A nanobody against a helical surface of a DUF3813 protein

The binder covers a mostly helical surface of a DUF3813 domain-containing protein from Bacillaceae, where leucines lie among glutamines and acidic side chains. All structures and outcomes here are computed, and none has been measured in the laboratory.

The target sequence: MPYTNYTKEAVQAVQRAQKWVELAQSNPAGYSESQNHLVFAQEQVANAQQAIANASEEEKKELRQAADLLRLLKQTQQSISNS

The starting nanobody: QVQLQESGGGLVQAGGSLTLSCAVSGLTSRNYTVGWFRQAPGKEREFVAAIATLVGTTYYTDSVKGRFTISRDNAKNTVFLQMNSLKPEDTAVYYCAASSSLFAAVSRRASDYKYWGQGTQVTVSS

The two are predicted to dock like this:
């Protein structure tokens, strides 16, 4: 199989979800799309967490930050839907 | 024009308390990050605390957990840093900073904050 950097893929997926969550604050169409991106980002973070044991310390830090950001984005999206 | 203005610094005895304020103006989104950083003489600026202002989620560096509390007043776009049980090691210039990115709260890096106040001196005497 071609090389797959699970941490990089997770970071990118969370960054895409961030853009859609930020858009959803002012655009209802962004809310539905942010849900899709959050689901995908969660899957990518889970994949990266399964692969993290042999990763560098920098990759472990990046993944930890991505997981923390994902949690904050989920909280933010829920706050938008409840307002 | 985004502007941040700190207030509330001063001299306080060890074990004492002090509250810093950061007035934020010019940001059009209500969902932004405010962070507090501090810089002691001869040291690099270091992360202290951050708040994601819409949802209220907070982050702290380990050395201040349990002693400092970051909070917000949504009506006035003001963020506070309540500092209790102050130690001489807390002596520094404290800066508030803001970012439109939620990542700044998680990264804890000064380079991820675009807007900065002028700083306010906190001095903790023995």
């Amino acid at each position: 199989m071609p090389y797959t950097n699970y941490t990089k893929e997770a970071v990118q997926a969370v960054q895409r979800a961030q853009k859609w969550v930020e858009l959803a604050q002012s655009n209802p169409a962004g809310y539905s799309e942010s849900q899709n991106h959050l689901v995908f980002a969660q899957e990518q973070v889970a994949n990266a967490q399964q692969a993290i044991a042999n990763a560098s310390e920098e990759e472990k830090k990046e993944l930890r930050q991505a997981a923390d950001l994902l949690r904050l984005l989920k909280q933010t999206q829920q706050s938008i839907s409840n307002s | 024009q985004v502007q941040l203005q700190e207030s509330g610094g001063g001299l306080v005895q060890a074990g004492g308390s002090l509250t810093l304020s950061c007035a934020v103006s010019g940001l059009t989104s209500r969902n932004y990050t405010v962070g507090w950083f501090r810089q002691a003489p001869g040291k690099e600026r270091e992360f202290v605390a951050a708040i994601a202002t819409l949802v209220g989620t907070t982050y702290y560096t380990d050395s201040v957990k349990g002693r400092f509390t970051i909070s917000r007043d949504n009506a006035k776009n003001t963020v506070f840093l309540q500092m209790n049980s102050l130690k001489p090691e807390d002596t520094a210039v404290y800066y508030c900073a803001a970012s439109s990115s939620l990542f700044a709260a998680v990264s804890r890096r000064a380079s991820d904050y675009k807007y900065w106040g002028q700083g306010t001196q906190v001095t903790v005497s023995s």

Numbering runs sequentially along each chain, without an antibody scheme. At the start, the binder's CDR2 loop meets target Leu72 and Gln75, while CDR3 covers target Gln18, Gln65, Asp68, Leu69, Leu72 and Thr76. Each trial makes substitutions in the working design, the best binder so far, and is compared with it.

What does tyrosine in place of Ser29, in CDR1, do? It scores about the same and is not kept. The serine only grazes target Gln25, and the larger ring finds no lasting partner.

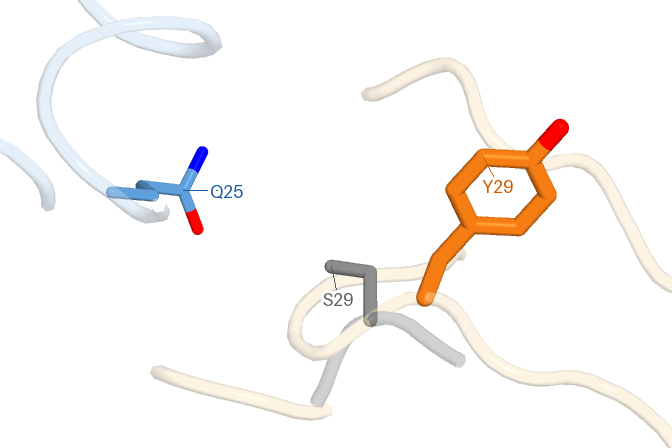
Tyrosine in place of Ser29 near target Gln25, with the old side chain gray, the new one orange and the target blue. These views use one predicted model apiece and draw its polar contacts as dashes; a bond that most other predictions lack is treated as absent in the text.

What about valine in place of Thr33, in CDR1, with serine in place of Arg109, in CDR3? The pair scores far above the working design, and both are carried forward. Neither position touches the target steadily before or after, so the contacts do not explain the gain.

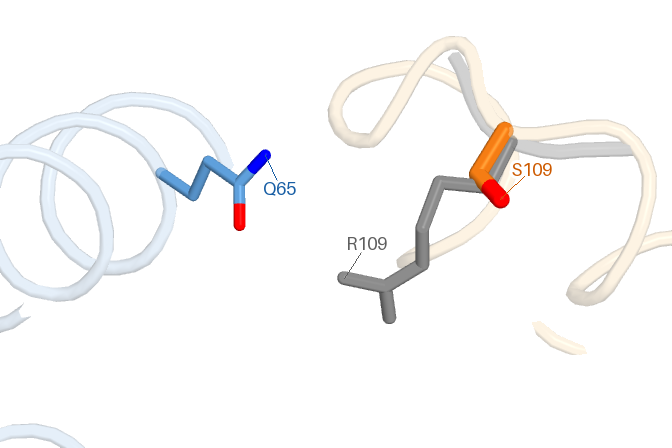
Serine in place of Arg109, with target Gln65.

How does tyrosine in place of Phe103, in CDR3, fare? The calculation disfavors it. Phenylalanine rests against target Gln65 and Leu69; tyrosine keeps the leucine contact and hydrogen-bonds to the glutamine. A polar group must shed water to bond, and perhaps this bond does not repay that cost.

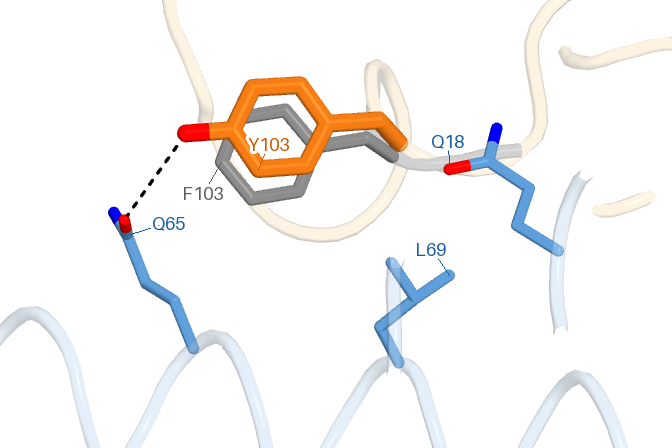
Tyrosine in place of Phe103, with target Gln18, Gln65 and Leu69.

And asparagine in place of Ser107, further along CDR3? It scores below the working design. The serine's light touch on target Gln65 becomes a hydrogen bond, so a new bond to this glutamine has twice failed to help.

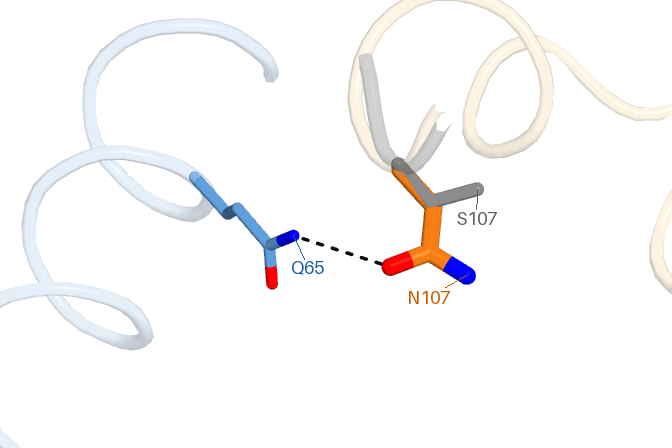
Asparagine in place of Ser107, with target Gln65.

What follows from alanine in place of Gly56, leucine in place of Phe103 and threonine in place of Asp112? The set scores level with the working design and is left behind. Leucine holds target Leu69 but loses Gln65, the other two positions make no steady contact, and binder Asn31 gains a hydrogen bond to target Gln25. The ring at 103 may be dispensable, or its loss may be offset.

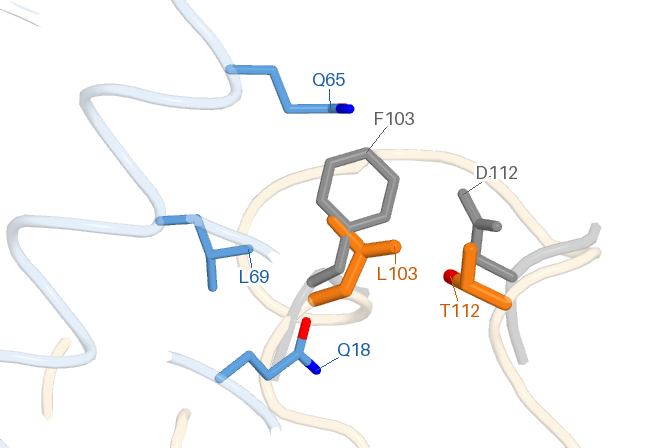
Leucine in place of Phe103 and threonine in place of Asp112, with target Gln18, Gln65 and Leu69.

Suppose CDR2 takes valine in place of Thr53 and tyrosine in place of Leu54, while CDR3 takes threonine in place of Asp112? This is favored by the calculation, and all three enter the working design. Leucine only brushes target Thr76 and Ser79, whereas tyrosine lies against Ser79 and hydrogen-bonds to its backbone. Binder Val106 meanwhile loses target Gln65. Positions 53 and 112 form no steady contact, making tyrosine a plausible contributor, though its effect is not isolated.

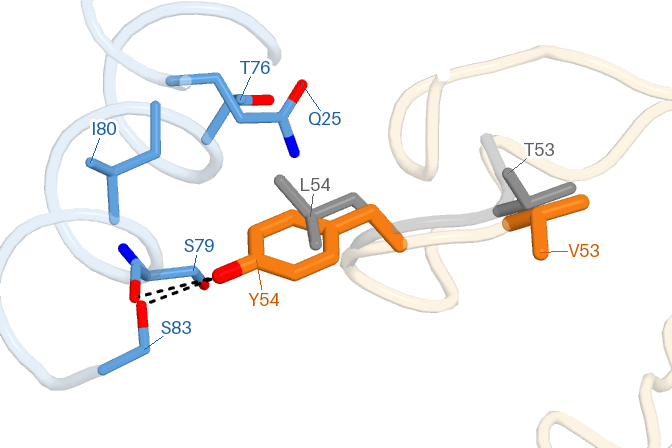
Tyrosine in place of Leu54 and valine in place of Thr53, with target Gln25, Thr76, Ser79, Ile80 and Ser83.

What happens with glycine in place of Ser29 and leucine in place of Val106, in CDR3? The variant scores far below the working design. Glycine gives up the faint contact with target Gln25, and leucine meets target Asp68 and Leu69 just as valine does. Although binder Asn31 gains a backbone hydrogen bond to Gln25, binder Leu102 loses target Leu72 and binder Ser107 loses a backbone bond to target Gln65. Extra bulk may displace CDR3, or glycine may loosen CDR1.

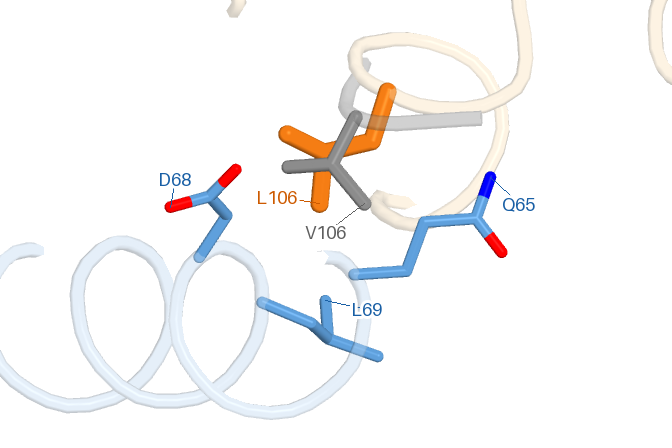
Leucine in place of Val106, with target Gln65, Asp68 and Leu69.

What comes of glycine in place of Arg30, arginine in place of Tyr54 and glycine in place of Leu102? The calculation strongly disfavors them and cannot place the binder reliably. Arg30 only skims the target, but Tyr54 sits on target Ser79 and Leu102 covers target Leu72 and Thr76. Removing so much packing is a likely cause.

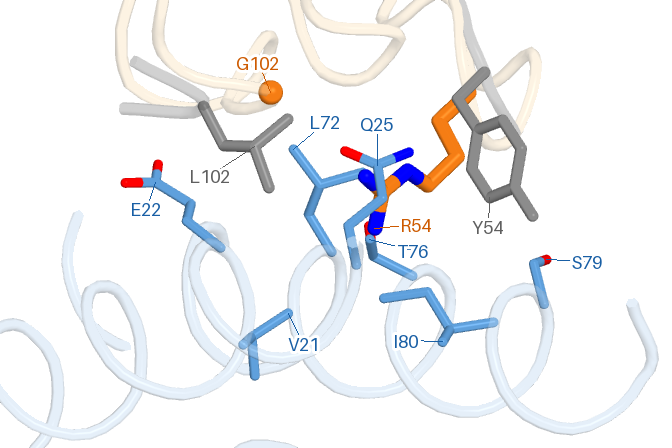
Glycine in place of Leu102 and arginine in place of Tyr54, laid onto the earlier pose, with target Val21, Glu22, Gln25, Leu72, Thr76, Ser79 and Ile80.

How does CDR1 respond to glutamine in place of Ser29 and arginine in place of Asn31? The pair scores below the working design. Glutamine finds no steady partner. Arginine keeps asparagine's contact with target Gln25, reaches Ile80 and hydrogen-bonds to Ser79, while binder Leu102 adds packing against target Glu22. These extra contacts leave the decline unexplained.

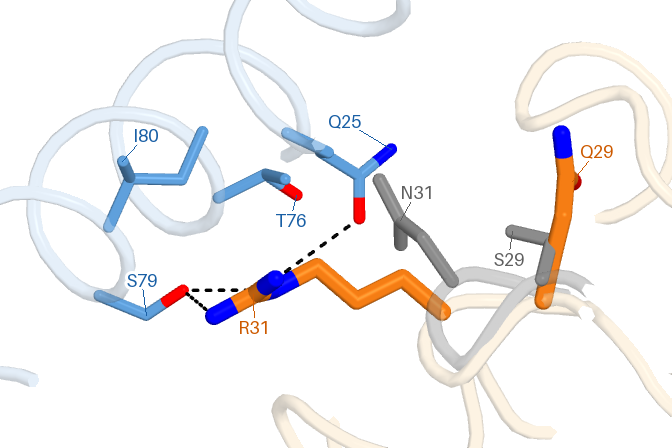
Arginine in place of Asn31 and glutamine in place of Ser29, with target Gln25, Thr76, Ser79 and Ile80.

What about phenylalanine in place of Ser29? It scores far above the working design and is carried forward. The serine's slight contact with target Gln25 disappears, and the ring makes no steady contact itself. Instead, binder Tyr54 gains target Gln25 and Ile80, binder Val55 gains target Gln75, and binder Leu102 releases target Thr76. The effect appears indirect, perhaps through loop shape. Tyrosine here made no difference in an earlier design, so either its hydroxyl or the surrounding sequence may matter.

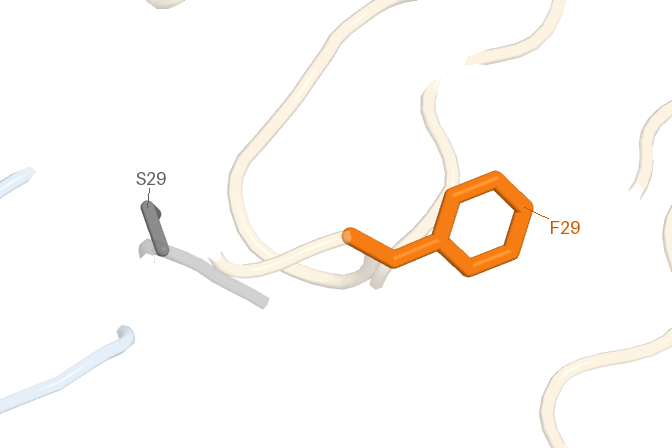
Phenylalanine in place of Ser29, with the old binder laid onto the new pose and no target residue close enough to draw.

Where do serine in place of Asn31, leucine in place of Phe103 and serine in place of Ala105 lead? They score far below the working design, with no dependable placement. Asn31 lightly touches target Gln25 and Ser26, Phe103 rests on target Gln65 and Leu69, and Ala105 borders target Leu72. A hydroxyl beside that leucine could be costly, but the three effects cannot be separated.

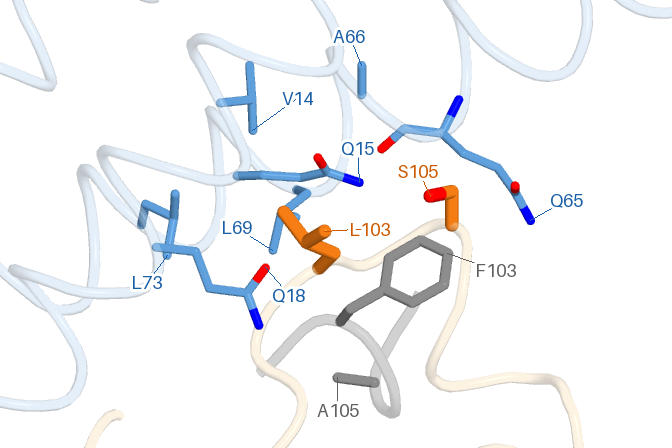
Leucine in place of Phe103 and serine in place of Ala105, laid onto the earlier pose, with target Val14, Gln15, Gln18, Gln65, Ala66, Leu69 and Leu73.

What of histidine in place of Asn31 with lysine in place of Val106? The pair is heavily disfavored by the calculation, and the binder's position becomes uncertain. Asn31 is peripheral, while Val106 lies against target Asp68 and Leu69. Lysine could in principle pair with the aspartate, but its length and charge may suit the leucine poorly.

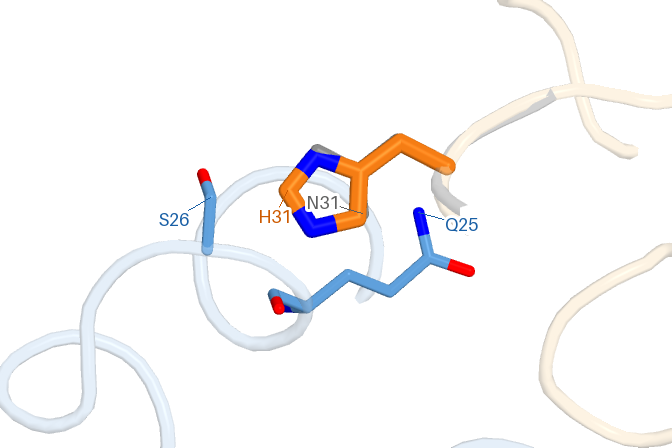
Histidine in place of Asn31, laid onto the earlier pose, with target Gln25 and Ser26.

How do tyrosine in place of Arg30, glutamate in place of Val55 and tyrosine in place of Leu102 fare? They score far below the working design, again without a trustworthy pose. Arg30 just reaches target Gln25, but Val55 nestles against target Gln75, Thr76 and Ser79, and Leu102 against target Glu22, Leu72 and Leu73. A buried charge at 55 or crowding at 102 could be responsible.

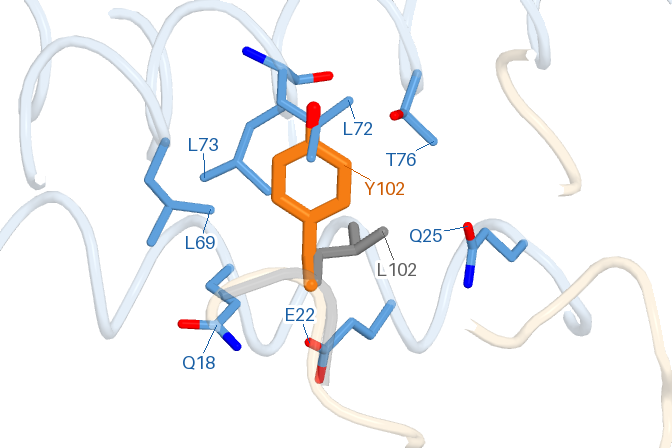
Tyrosine in place of Leu102, laid onto the earlier pose, with target Gln18, Glu22, Gln25, Leu69, Leu72, Leu73 and Thr76.

Suppose CDR2 receives tyrosine in place of Ala52 and glycine in place of Thr58? The calculation strongly disfavors the pair. Alanine sits on target Leu72, whereas tyrosine meets target Thr76 and hydrogen-bonds to Gln25; position 58 has no steady contact either way. Binder Tyr54, Val55 and Thr57 lose target Gln25, Ser79 and Leu72 respectively, suggesting that the ring pushes the loop aside.

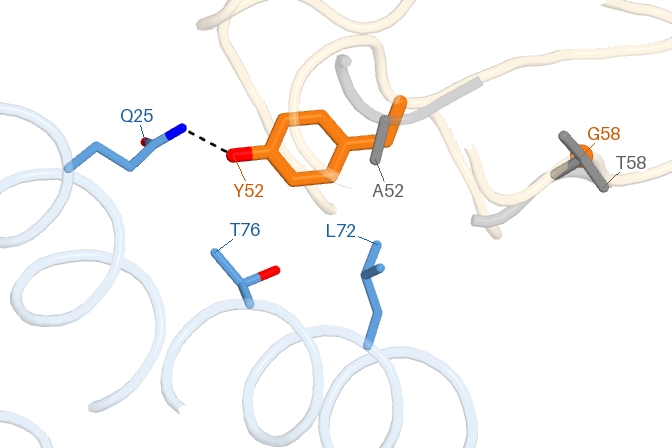
Tyrosine in place of Ala52 and glycine in place of Thr58, with target Gln25, Leu72 and Thr76.

What does arginine in place of Ser100, in CDR3, bring? It scores on a par with the working design and is not adopted. Serine scarcely meets target Glu22; arginine lies along it and hydrogen-bonds to its backbone and to target Gln25. The cost of immobilizing a long side chain may cancel those gains.

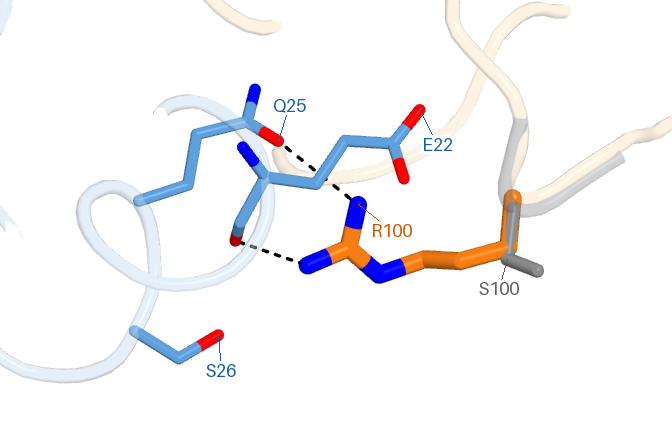
Arginine in place of Ser100, with target Glu22, Gln25 and Ser26.

What happens with asparagine in place of Tyr54, lysine in place of Leu102 and leucine in place of Ser107? The set scores far below the working design and yields no reliable pose. Ser107 only grazes target Gln65, but the ring covering target Gln25, Ser79 and Ile80 is gone, and a charge replaces the leucine facing target Leu72 and Leu73. Both changes plausibly spoil nonpolar packing.

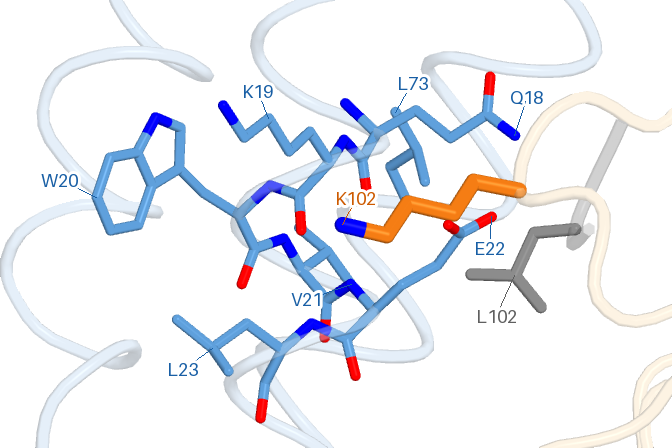
Lysine in place of Leu102, laid onto the earlier pose, with target Gln18, Lys19, Trp20, Val21, Glu22, Leu23 and Leu73.

And aspartate in place of Asn31 with phenylalanine in place of Leu102? This is strongly disfavored by the calculation. Aspartate still brushes target Gln25 but leaves Ser26. Phenylalanine keeps leucine's contacts and adds target Gln18, Gln25 and Thr76, yet binder Tyr54 loses Gln25 and binder Val55 loses target Ser79. The ring may crowd CDR2, though the new charge could also contribute.

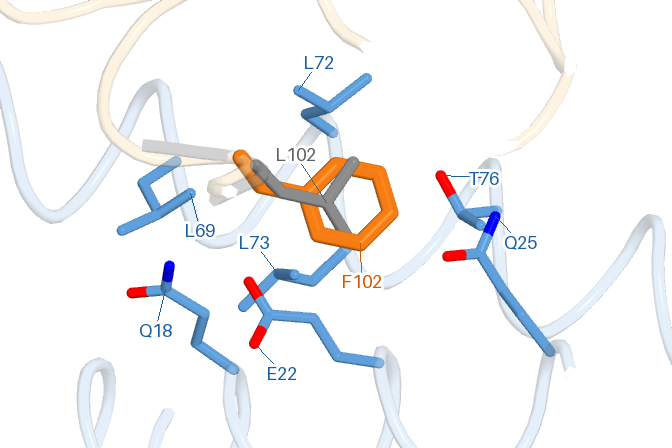
Phenylalanine in place of Leu102, with target Gln18, Glu22, Gln25, Leu69, Leu72, Leu73 and Thr76.

The best design overall carries Phe29, Val33, Val53, Tyr54, Ser109 and Thr112. It scores far above the start, and its interface is predicted with confidence.

Its sequence: QVQLQESGGGLVQAGGSLTLSCAVSGLTFRNYVVGWFRQAPGKEREFVAAIAVYVGTTYYTDSVKGRFTISRDNAKNTVFLQMNSLKPEDTAVYYCAASSSLFAAVSRSASTYKYWGQGTQVTVSS

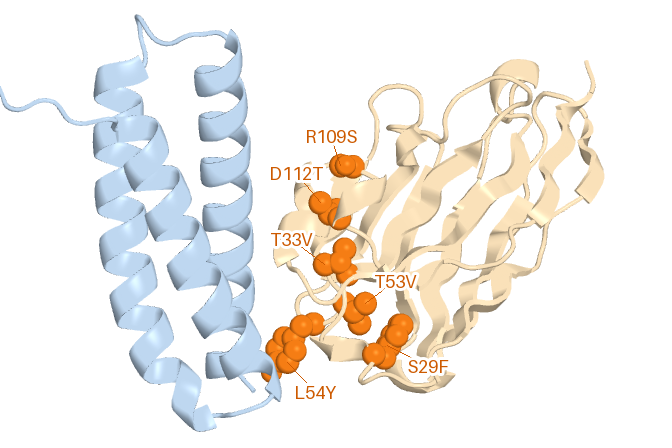
The final complex, with the target pale blue, the binder pale orange and side chains that differ from the start as orange spheres.

What does this target want from a binder? The predictions favor closely fitted nonpolar side chains over its leucines: binder Ala52 on Leu72, Leu102 on Leu72 and Leu73, and Phe103 and Val106 on Leu69. Beside these, they favor aromatic Tyr54 across target Gln25, Ser79 and Ile80, and compact Val55 against target Gln75, Thr76 and Ser79. Hydrogen bonds join binder Thr57 to target Gln75, binder Ser101 to target Gln18, and the backbone of binder Leu102 to target Glu22. Positions without steady contacts matter too, most clearly Phe29.

The predictions argue against extra bulk at binder positions 52, 102 and 106, and against charge at 54, 55, 102 and 106, although that evidence comes from combined substitutions. They also give no reward for added side-chain hydrogen bonds from positions 100, 103 or 107. On this surface, preserving the fit of both CDR2 and CDR3 appears to count for more than adding contacts.